The starting design was a 91-residue minibinder of three helices, set against the globin domain of Globin-like protein 9 from Caenorhabditis briggsae. Every structure and outcome here was computed rather than measured, so real binding may differ.

Target sequence: SLTFSQKQALNLSWRLLKPQASACFRKIFLELEIASPKVKQIFYKAALVDAFNKDDDNTATLEVHIKLTTKFFDELLATLDDENEFVAKIRGIGSAHAILAKGSNFSSDIWERLGEIAMERVCSHEVVTKTREASRAWRTLIAILIDELRGGFE

Starting binder sequence: SDGMSEEEKAKMARFIATMMIYLDKLILIIGDLLYGGNDYERVLRKFQALLALFLKLREENPDLDSENRRRLQIVIDEVEQFINEVKEALA

Folding the sequences together gives this model.
Amino acid sequence: SLTFSQKQALNLSWRLLKPQASACFRKIFLELEIASPKVKQIFYKAALVDAFNKDDDNTATLEVHIKLTTKFFDELLATLDDENEFVAKIRGIGSAHAILAKGSNFSSDIWERLGEIAMERVCSHEVVTKTREASRAWRTLIAILIDELRGGFE
Amino acid sequence: SDGMSEEEKAKMARFIATMMIYLDKLILIIGDLLYGGNDYERVLRKFQALLALFLKLREENPDLDSENRRRLQIVIDEVEQFINEVKEALA
């Protein structure tokens, strides 16, 4: 669980990371798509853009996803002191993704893969590496995030 | 381009532009489904409204070439699948 010091480190580091979050999340999601091509099926625009214009990548879909993820983290970190709301927000995301899994062969192992990629990309970011406490806090947060996403998904 | 009149090219361009607008709406609704706080009744209504837009687009373009008709039908089928999946989540 997150200590008071870790919650402070998350809030401080997020304020610095947030303006740079687009680049970080972009790398995470692009790497996830390479590792699990079925992720594209969640956002049908990627498949449908291929149907209408094979020269385009799925940039618009990715940018929407990045924007929503940034907003999610902003809202999530505002709830750190309300454990029930904090967990409910994460599990709600997981259960919503389960709706799409029925039609896309999207499986629960994607969350572990996301966690591995996110752990590496976030913990190497200069904002996070500034202090051991920020690094420790983000590792703990990502572990909780993946556990609860899977719990809500399953 | 080859053998297409300027009128046919303009109609094709309008169809493609409209499709891209509606696909952008689809992406936003999927985002609302995934991140919108689990208000699946609201999301269902949005998918149903979007389906109506795609169905009207198909009705308004009866002379689409076979490829664009297929692409539009794929989108209609996918939106219908989203509607069914969200209805199951509400049940």

Helices 1 and 3 formed most of the interface. At one end, binder residues I16, M19, L23 and R71 gathered around target F52. In the middle, binder I27 lay against target T61 and V64. Further along, binder L34 met target F43, A96, H97 and L100, while its neighbour Y35 hydrogen-bonded to target H65. The end of helix 3 rested near target I99 and K102.

## Candidate 1: R71->Q

Under R71->Q, predicted binding was worse. In helix 3, the arginine had touched target A51 and F52 and hydrogen-bonded to the A51 backbone. Glutamine kept the packing but lost the bond, suggesting that arginine's reach and charged tip suited this site. The starting design remained the reference, the best so far.

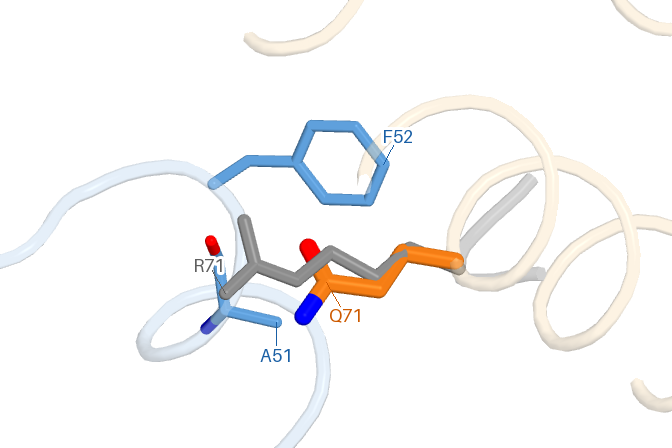
R71->Q beside target A51 and F52, with the old side chain gray, the new one orange and target residues blue. Only one of the repeated predictions is pictured each time, with dashes for its possible hydrogen bonds; the text follows the consensus of the predictions, so the two can differ.

## Candidate 2: M19->I, I27->N, L34->Q

With M19->I, I27->N and L34->Q built in, the binder was predicted to be a far looser partner and could not be placed reliably. These helix 1 residues had covered target F52, V64 and the patch around L100, respectively. Making two of them polar probably weakened the hydrophobic face, though no single change could be blamed.

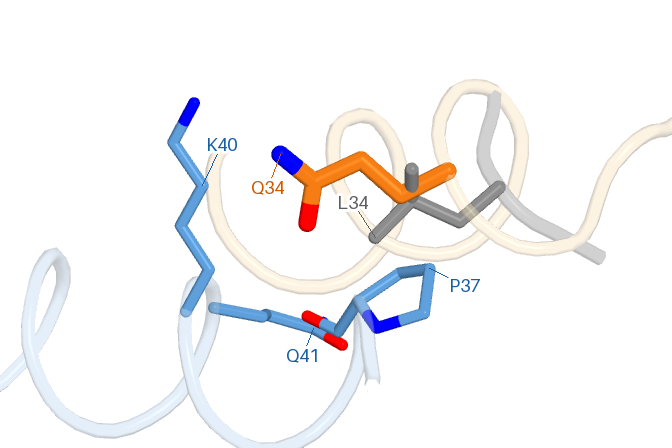
L34->Q near target P37, K40 and Q41, with the old binder laid onto the new pose.

## Candidate 3: I16->W, E78->Y

The outcome of I16->W and E78->Y was a slight improvement in predicted binding. Tryptophan in helix 1 touched target F52, as isoleucine had. In helix 3, glutamate had made no lasting contact, whereas tyrosine reached target K45 and L48. Either ring may have helped by covering more surface, and both entered the reference.

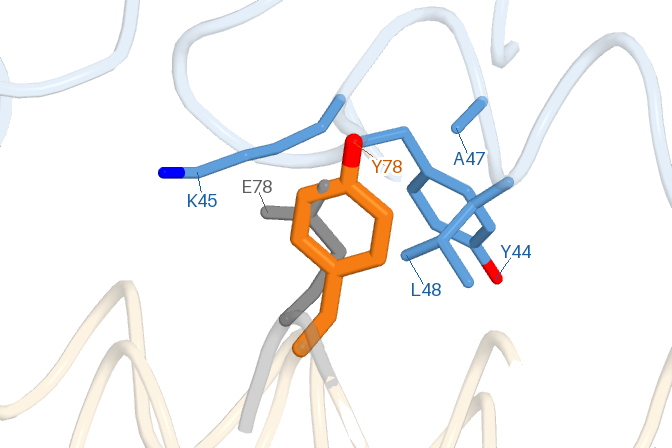
E78->Y with target Y44, K45, A47 and L48.

## Candidate 4: L23->R, N38->G, R70->P

For the variant with L23->R, N38->G and R70->P, modelled binding was weaker than the reference's. Arginine in helix 1 kept contact with target F52 and added a salt bridge to target D57. Glycine removed the binder loop's hydrogen bond to the backbone of target G92. Binder R70 had only grazed the target, but proline lacks a backbone NH and may have strained helix 3. None was kept.

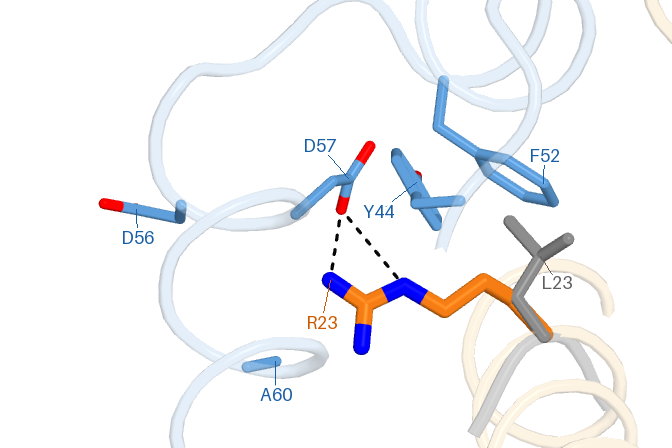
L23->R among target Y44, F52, D56, D57 and A60.

## Candidate 5: E7->D, V75->A, E80->I

Under E7->D, V75->A and E80->I, computed binding was slightly better. Binder positions 7 and 80 had no persistent target contact before or after. In helix 3, valine had leaned on target L48 and F52, while alanine only brushed L48. The contacts did not explain the gain, but all three changes were carried forward.

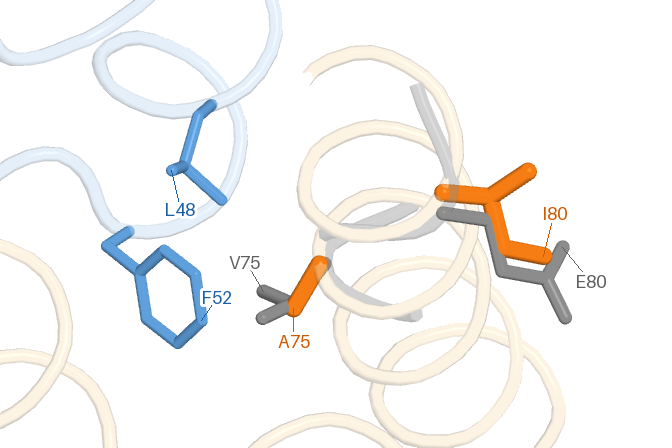
V75->A and E80->I, shown with target L48 and F52.

## Candidate 6: L34->S, N38->W, Q81->D

Once given L34->S, N38->W and Q81->D, the binder was expected to hold the target far more loosely, and its position became uncertain. Binder Q81 had been peripheral, whereas L34 and N38 had engaged the target helix bearing G92 and L100. As in candidate 2, a polar replacement for binder L34 accompanied the collapse, implicating that leucine without isolating it.

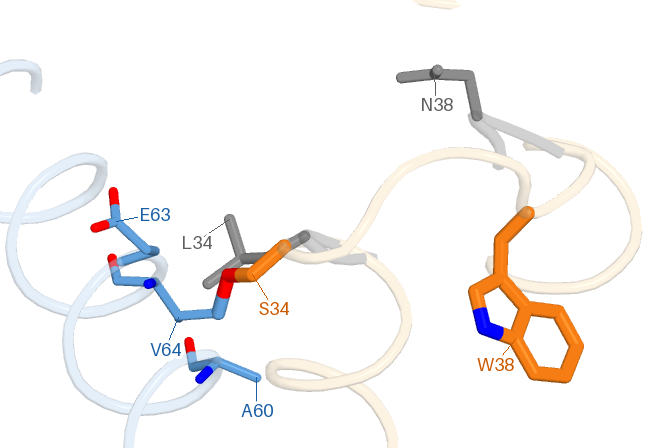
L34->S and N38->W near target A60, E63 and V64, with the old binder overlaid on the new pose.

## Candidate 7: G31->H

The result of G31->H was a loss in predicted binding. This helix 1 glycine had scarcely reached target F43 and L68. Histidine pressed against both, plus target T61 and V64, but binder L23, I27 and Y35 each gave up some packing. The ring probably crowded a place where the helix needed to lie close.

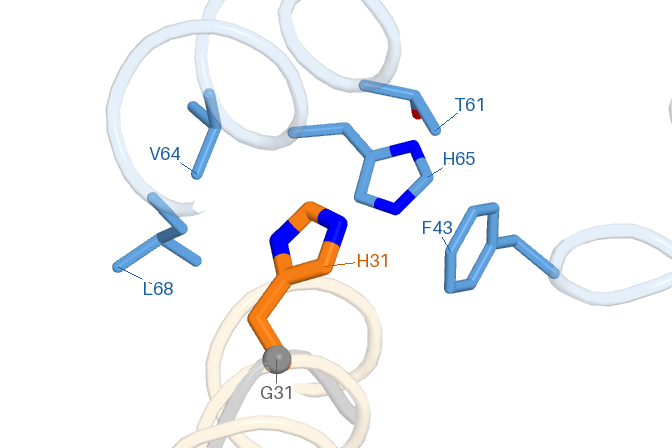
G31->H among target F43, T61, V64, H65 and L68.

## Candidate 8: L23->R

The L23->R variant was predicted to bind slightly more strongly than the reference, and replaced it. Leucine had touched target L48 and F52. Arginine kept the F52 contact and formed a salt bridge with target D57, apparently suiting a boundary between hydrophobic and acidic surface. This pointed to N38->G, R70->P or both as the trouble in candidate 4.

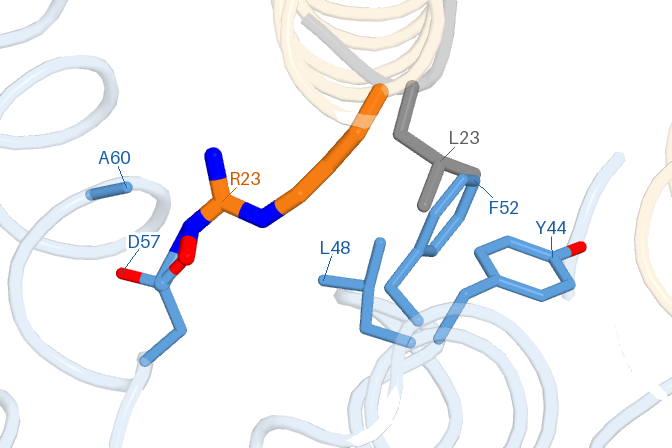
L23->R with target Y44, L48, F52, D57 and A60.

## Candidate 9: R71->E, V86->I

Under R71->E and V86->I, both in helix 3, modelled binding was worse. In the reference, binder R71 now hydrogen-bonded to target N53. Glutamate instead paired with target K54, while the bridge from binder R23 to target D57 disappeared. The isoleucine only skimmed target I99. The new salt bridge seemingly did not repay what was lost around it.

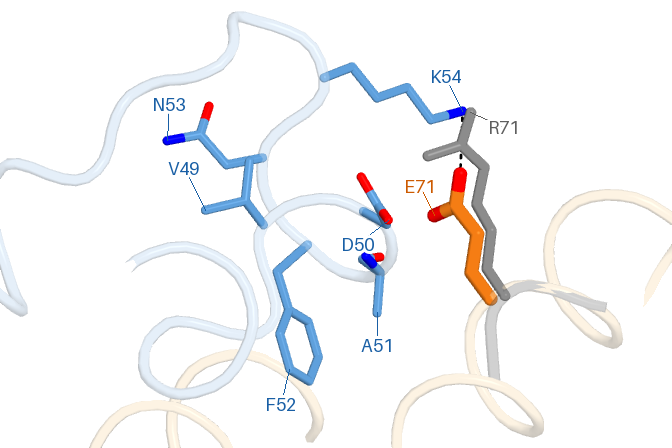
R71->E beside the target stretch from V49 to K54.

## Candidate 10: L28->Y, R71->W, A75->Y

With L28->Y, R71->W and A75->Y installed, the binder was a far looser partner in the prediction. Binder Y28 still touched target V64, W71 met target D50 and A51 without the bond to N53, and Y75 hydrogen-bonded to the backbone of target L48. The whole binder shifted, pulling its M19 and R23 off target F52. Together, three bulky rings were probably too much to accommodate.

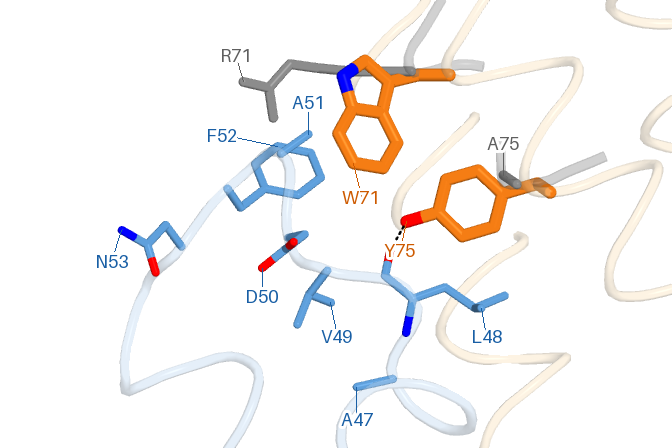
R71->W and A75->Y along target residues A47 to N53.

## Candidate 11: I30->W, F54->V, R71->L

The outcome of I30->W, F54->V and R71->L was a drop in computed binding. In helix 1, tryptophan traded contact with target Y44 for F43, A46, T61 and H65. Valine in helix 2 no longer reached target F52, and leucine could not hydrogen-bond to target N53. Binder R23 also lost its salt bridge, so losses around target F52 may have outweighed the new packing.

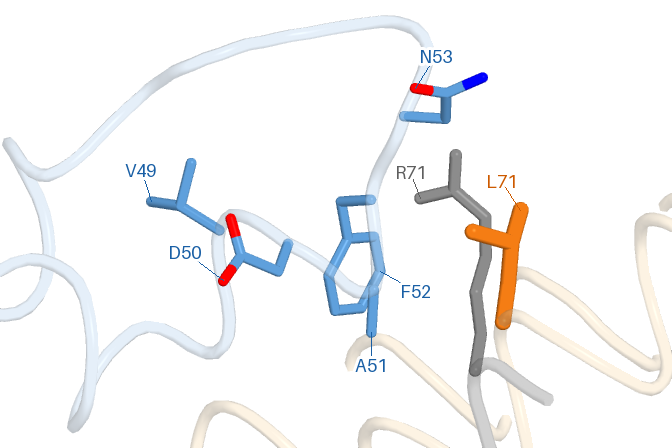
R71->L beside target V49, D50, A51, F52 and N53.

## Candidate 12: F82->I, E85->N

For the variant with F82->I and E85->N, predicted binding was stronger than the reference's. Both helix 3 positions let go of target Y44. Isoleucine stayed on target L100, while asparagine hydrogen-bonded to the backbone of target I99 and nestled against I99 and K102. The smaller pair may have seated this end of the helix better, and both joined the reference.

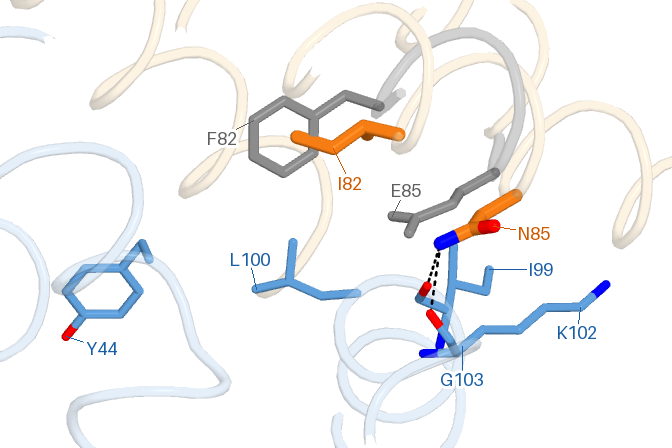
F82->I and E85->N with target Y44, I99, L100, K102 and G103.

## Candidate 13: M19->V, Y40->M, R71->K

Under M19->V, Y40->M and R71->K, expected binding was worse. Valine still touched target F52, and lysine lay against target A51 and F52 rather than A51 and N53. In helix 2, methionine kept little of tyrosine's contact with target I99. Binder M20 and R23 also left target F52, so poorer packing at either end could have been responsible.

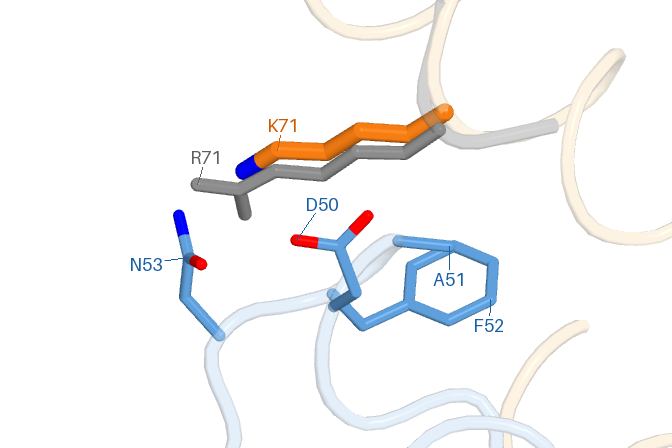
R71->K beside target D50, A51, F52 and N53.

## Candidate 14: W16->I, Y78->V

With W16->I and Y78->V introduced, the binder was predicted to be about as tight a partner as before. Isoleucine fell short of target F52, which tryptophan had touched, and binder position 78 moved from target A47 to Y44. The two rings therefore seemed dispensable in this setting, though the reference retained them.

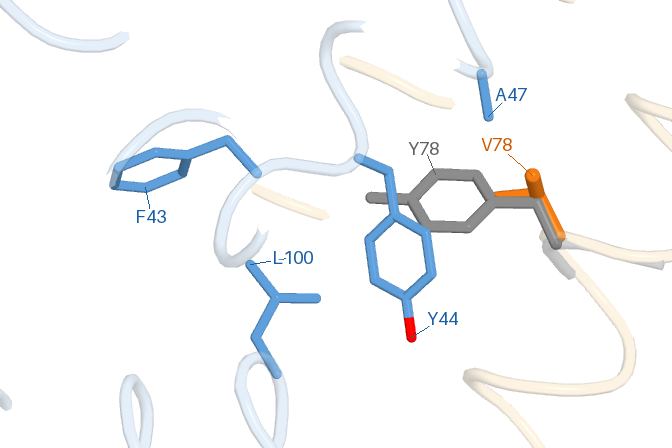
Y78->V with target F43, Y44, A47 and L100.

## Candidate 15: Y35->M

The result of Y35->M was a large loss in predicted binding. This helix 1 tyrosine had sat among target H65, L68, F72, I93 and H97, hydrogen-bonding to H65 and T69. Methionine preserved most of the packing but neither bond. Since the change came alone, it suggested that the pocket needed more than hydrophobic filling: a rigid ring, a hydroxyl or both.

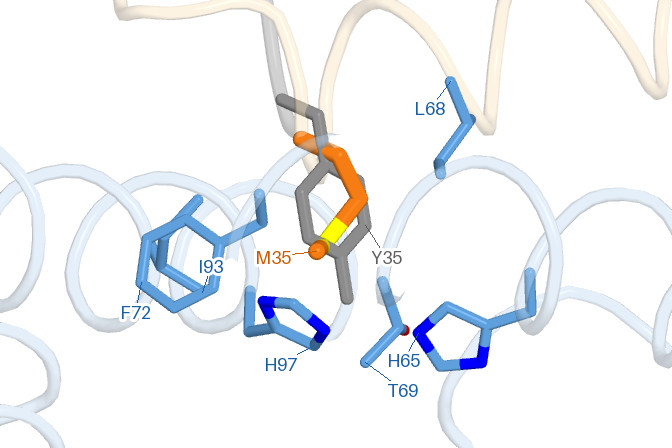
Y35->M among target H65, L68, T69, F72, I93 and H97.

## Candidate 16: R23->N, I30->N, V86->T

The variant with R23->N, I30->N and V86->T was on par with the reference in modelled binding. Binder position 23 exchanged salt bridges to target D56 and D57 for a hydrogen bond to target Y44. Binder position 30, previously marginal, bonded to the backbone of target F43, while threonine, like valine, only grazed target I99. The new bonds may have offset the lost bridges, and the reference stood.

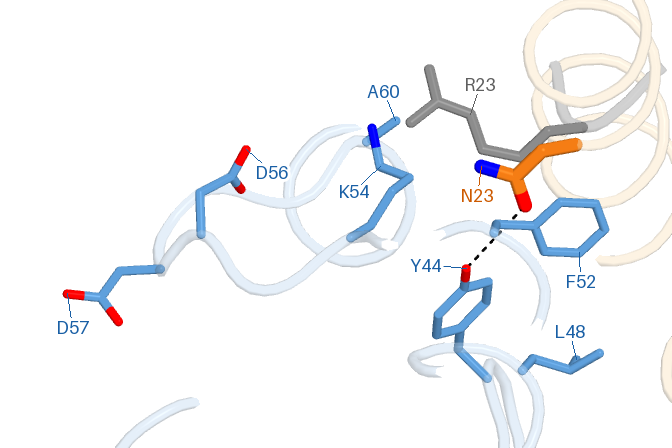
R23->N with target Y44, F52, D56, D57 and their neighbours.

## Candidate 17: A75->I

Under A75->I, predicted binding was essentially unaffected. Alanine in helix 3 had hardly reached target A51 and F52, whereas isoleucine settled against both and target L48. Losses elsewhere, including the bond from binder Y35 to target H65, may have cancelled any benefit. The change was not kept.

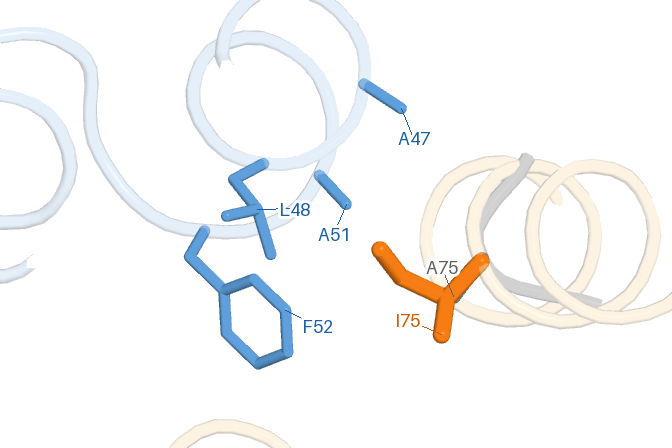
A75->I beside target A47, L48, A51 and F52.

## The resulting design

Candidate 12 was the best overall, with predicted binding far better than the start's. It carried E7->D, I16->W, L23->R, V75->A, E78->Y, E80->I, F82->I and E85->N.

Final binder sequence: SDGMSEDEKAKMARFWATMMIYRDKLILIIGDLLYGGNDYERVLRKFQALLALFLKLREENPDLDSENRRRLQIAIDYVIQIINNVKEALA

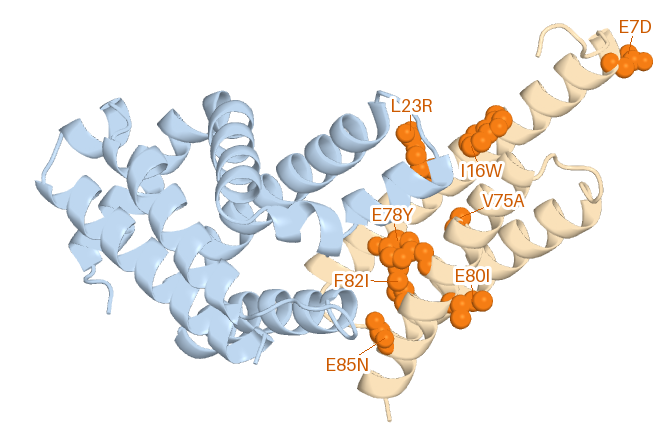
The final complex, with the target pale blue, the binder pale orange and side chains that differ from the start as orange spheres.

## What the target wanted

The predictions most clearly favored tyrosine at binder position 35, offering a ring and a hydroxyl to the pocket around target H65, T69 and F72. Nearby on the binder, they preferred glycine to histidine at 31 and, judging from grouped changes, hydrophobic side chains at 27 and 34 and asparagine at 38.

Around target F52, they favored nonpolar cover, such as binder M19 and F54, flanked by arginines. Binder R23 gave a slight gain beside the target's acidic D57, and every candidate that replaced binder R71 fared worse, though only glutamine was tried alone. Near target I99, L100 and K102, they favored binder I82 and N85 as a pair, a compact hydrophobic residue beside a hydrogen-bond donor. Binder positions 16, 75 and 78 were more tolerant.

The predictions argued against polar residues at binder positions 27 and 34, proline within helix 3, and several bulky additions at once where the surfaces already met. Extra contacts often brought no gain when existing ones were displaced.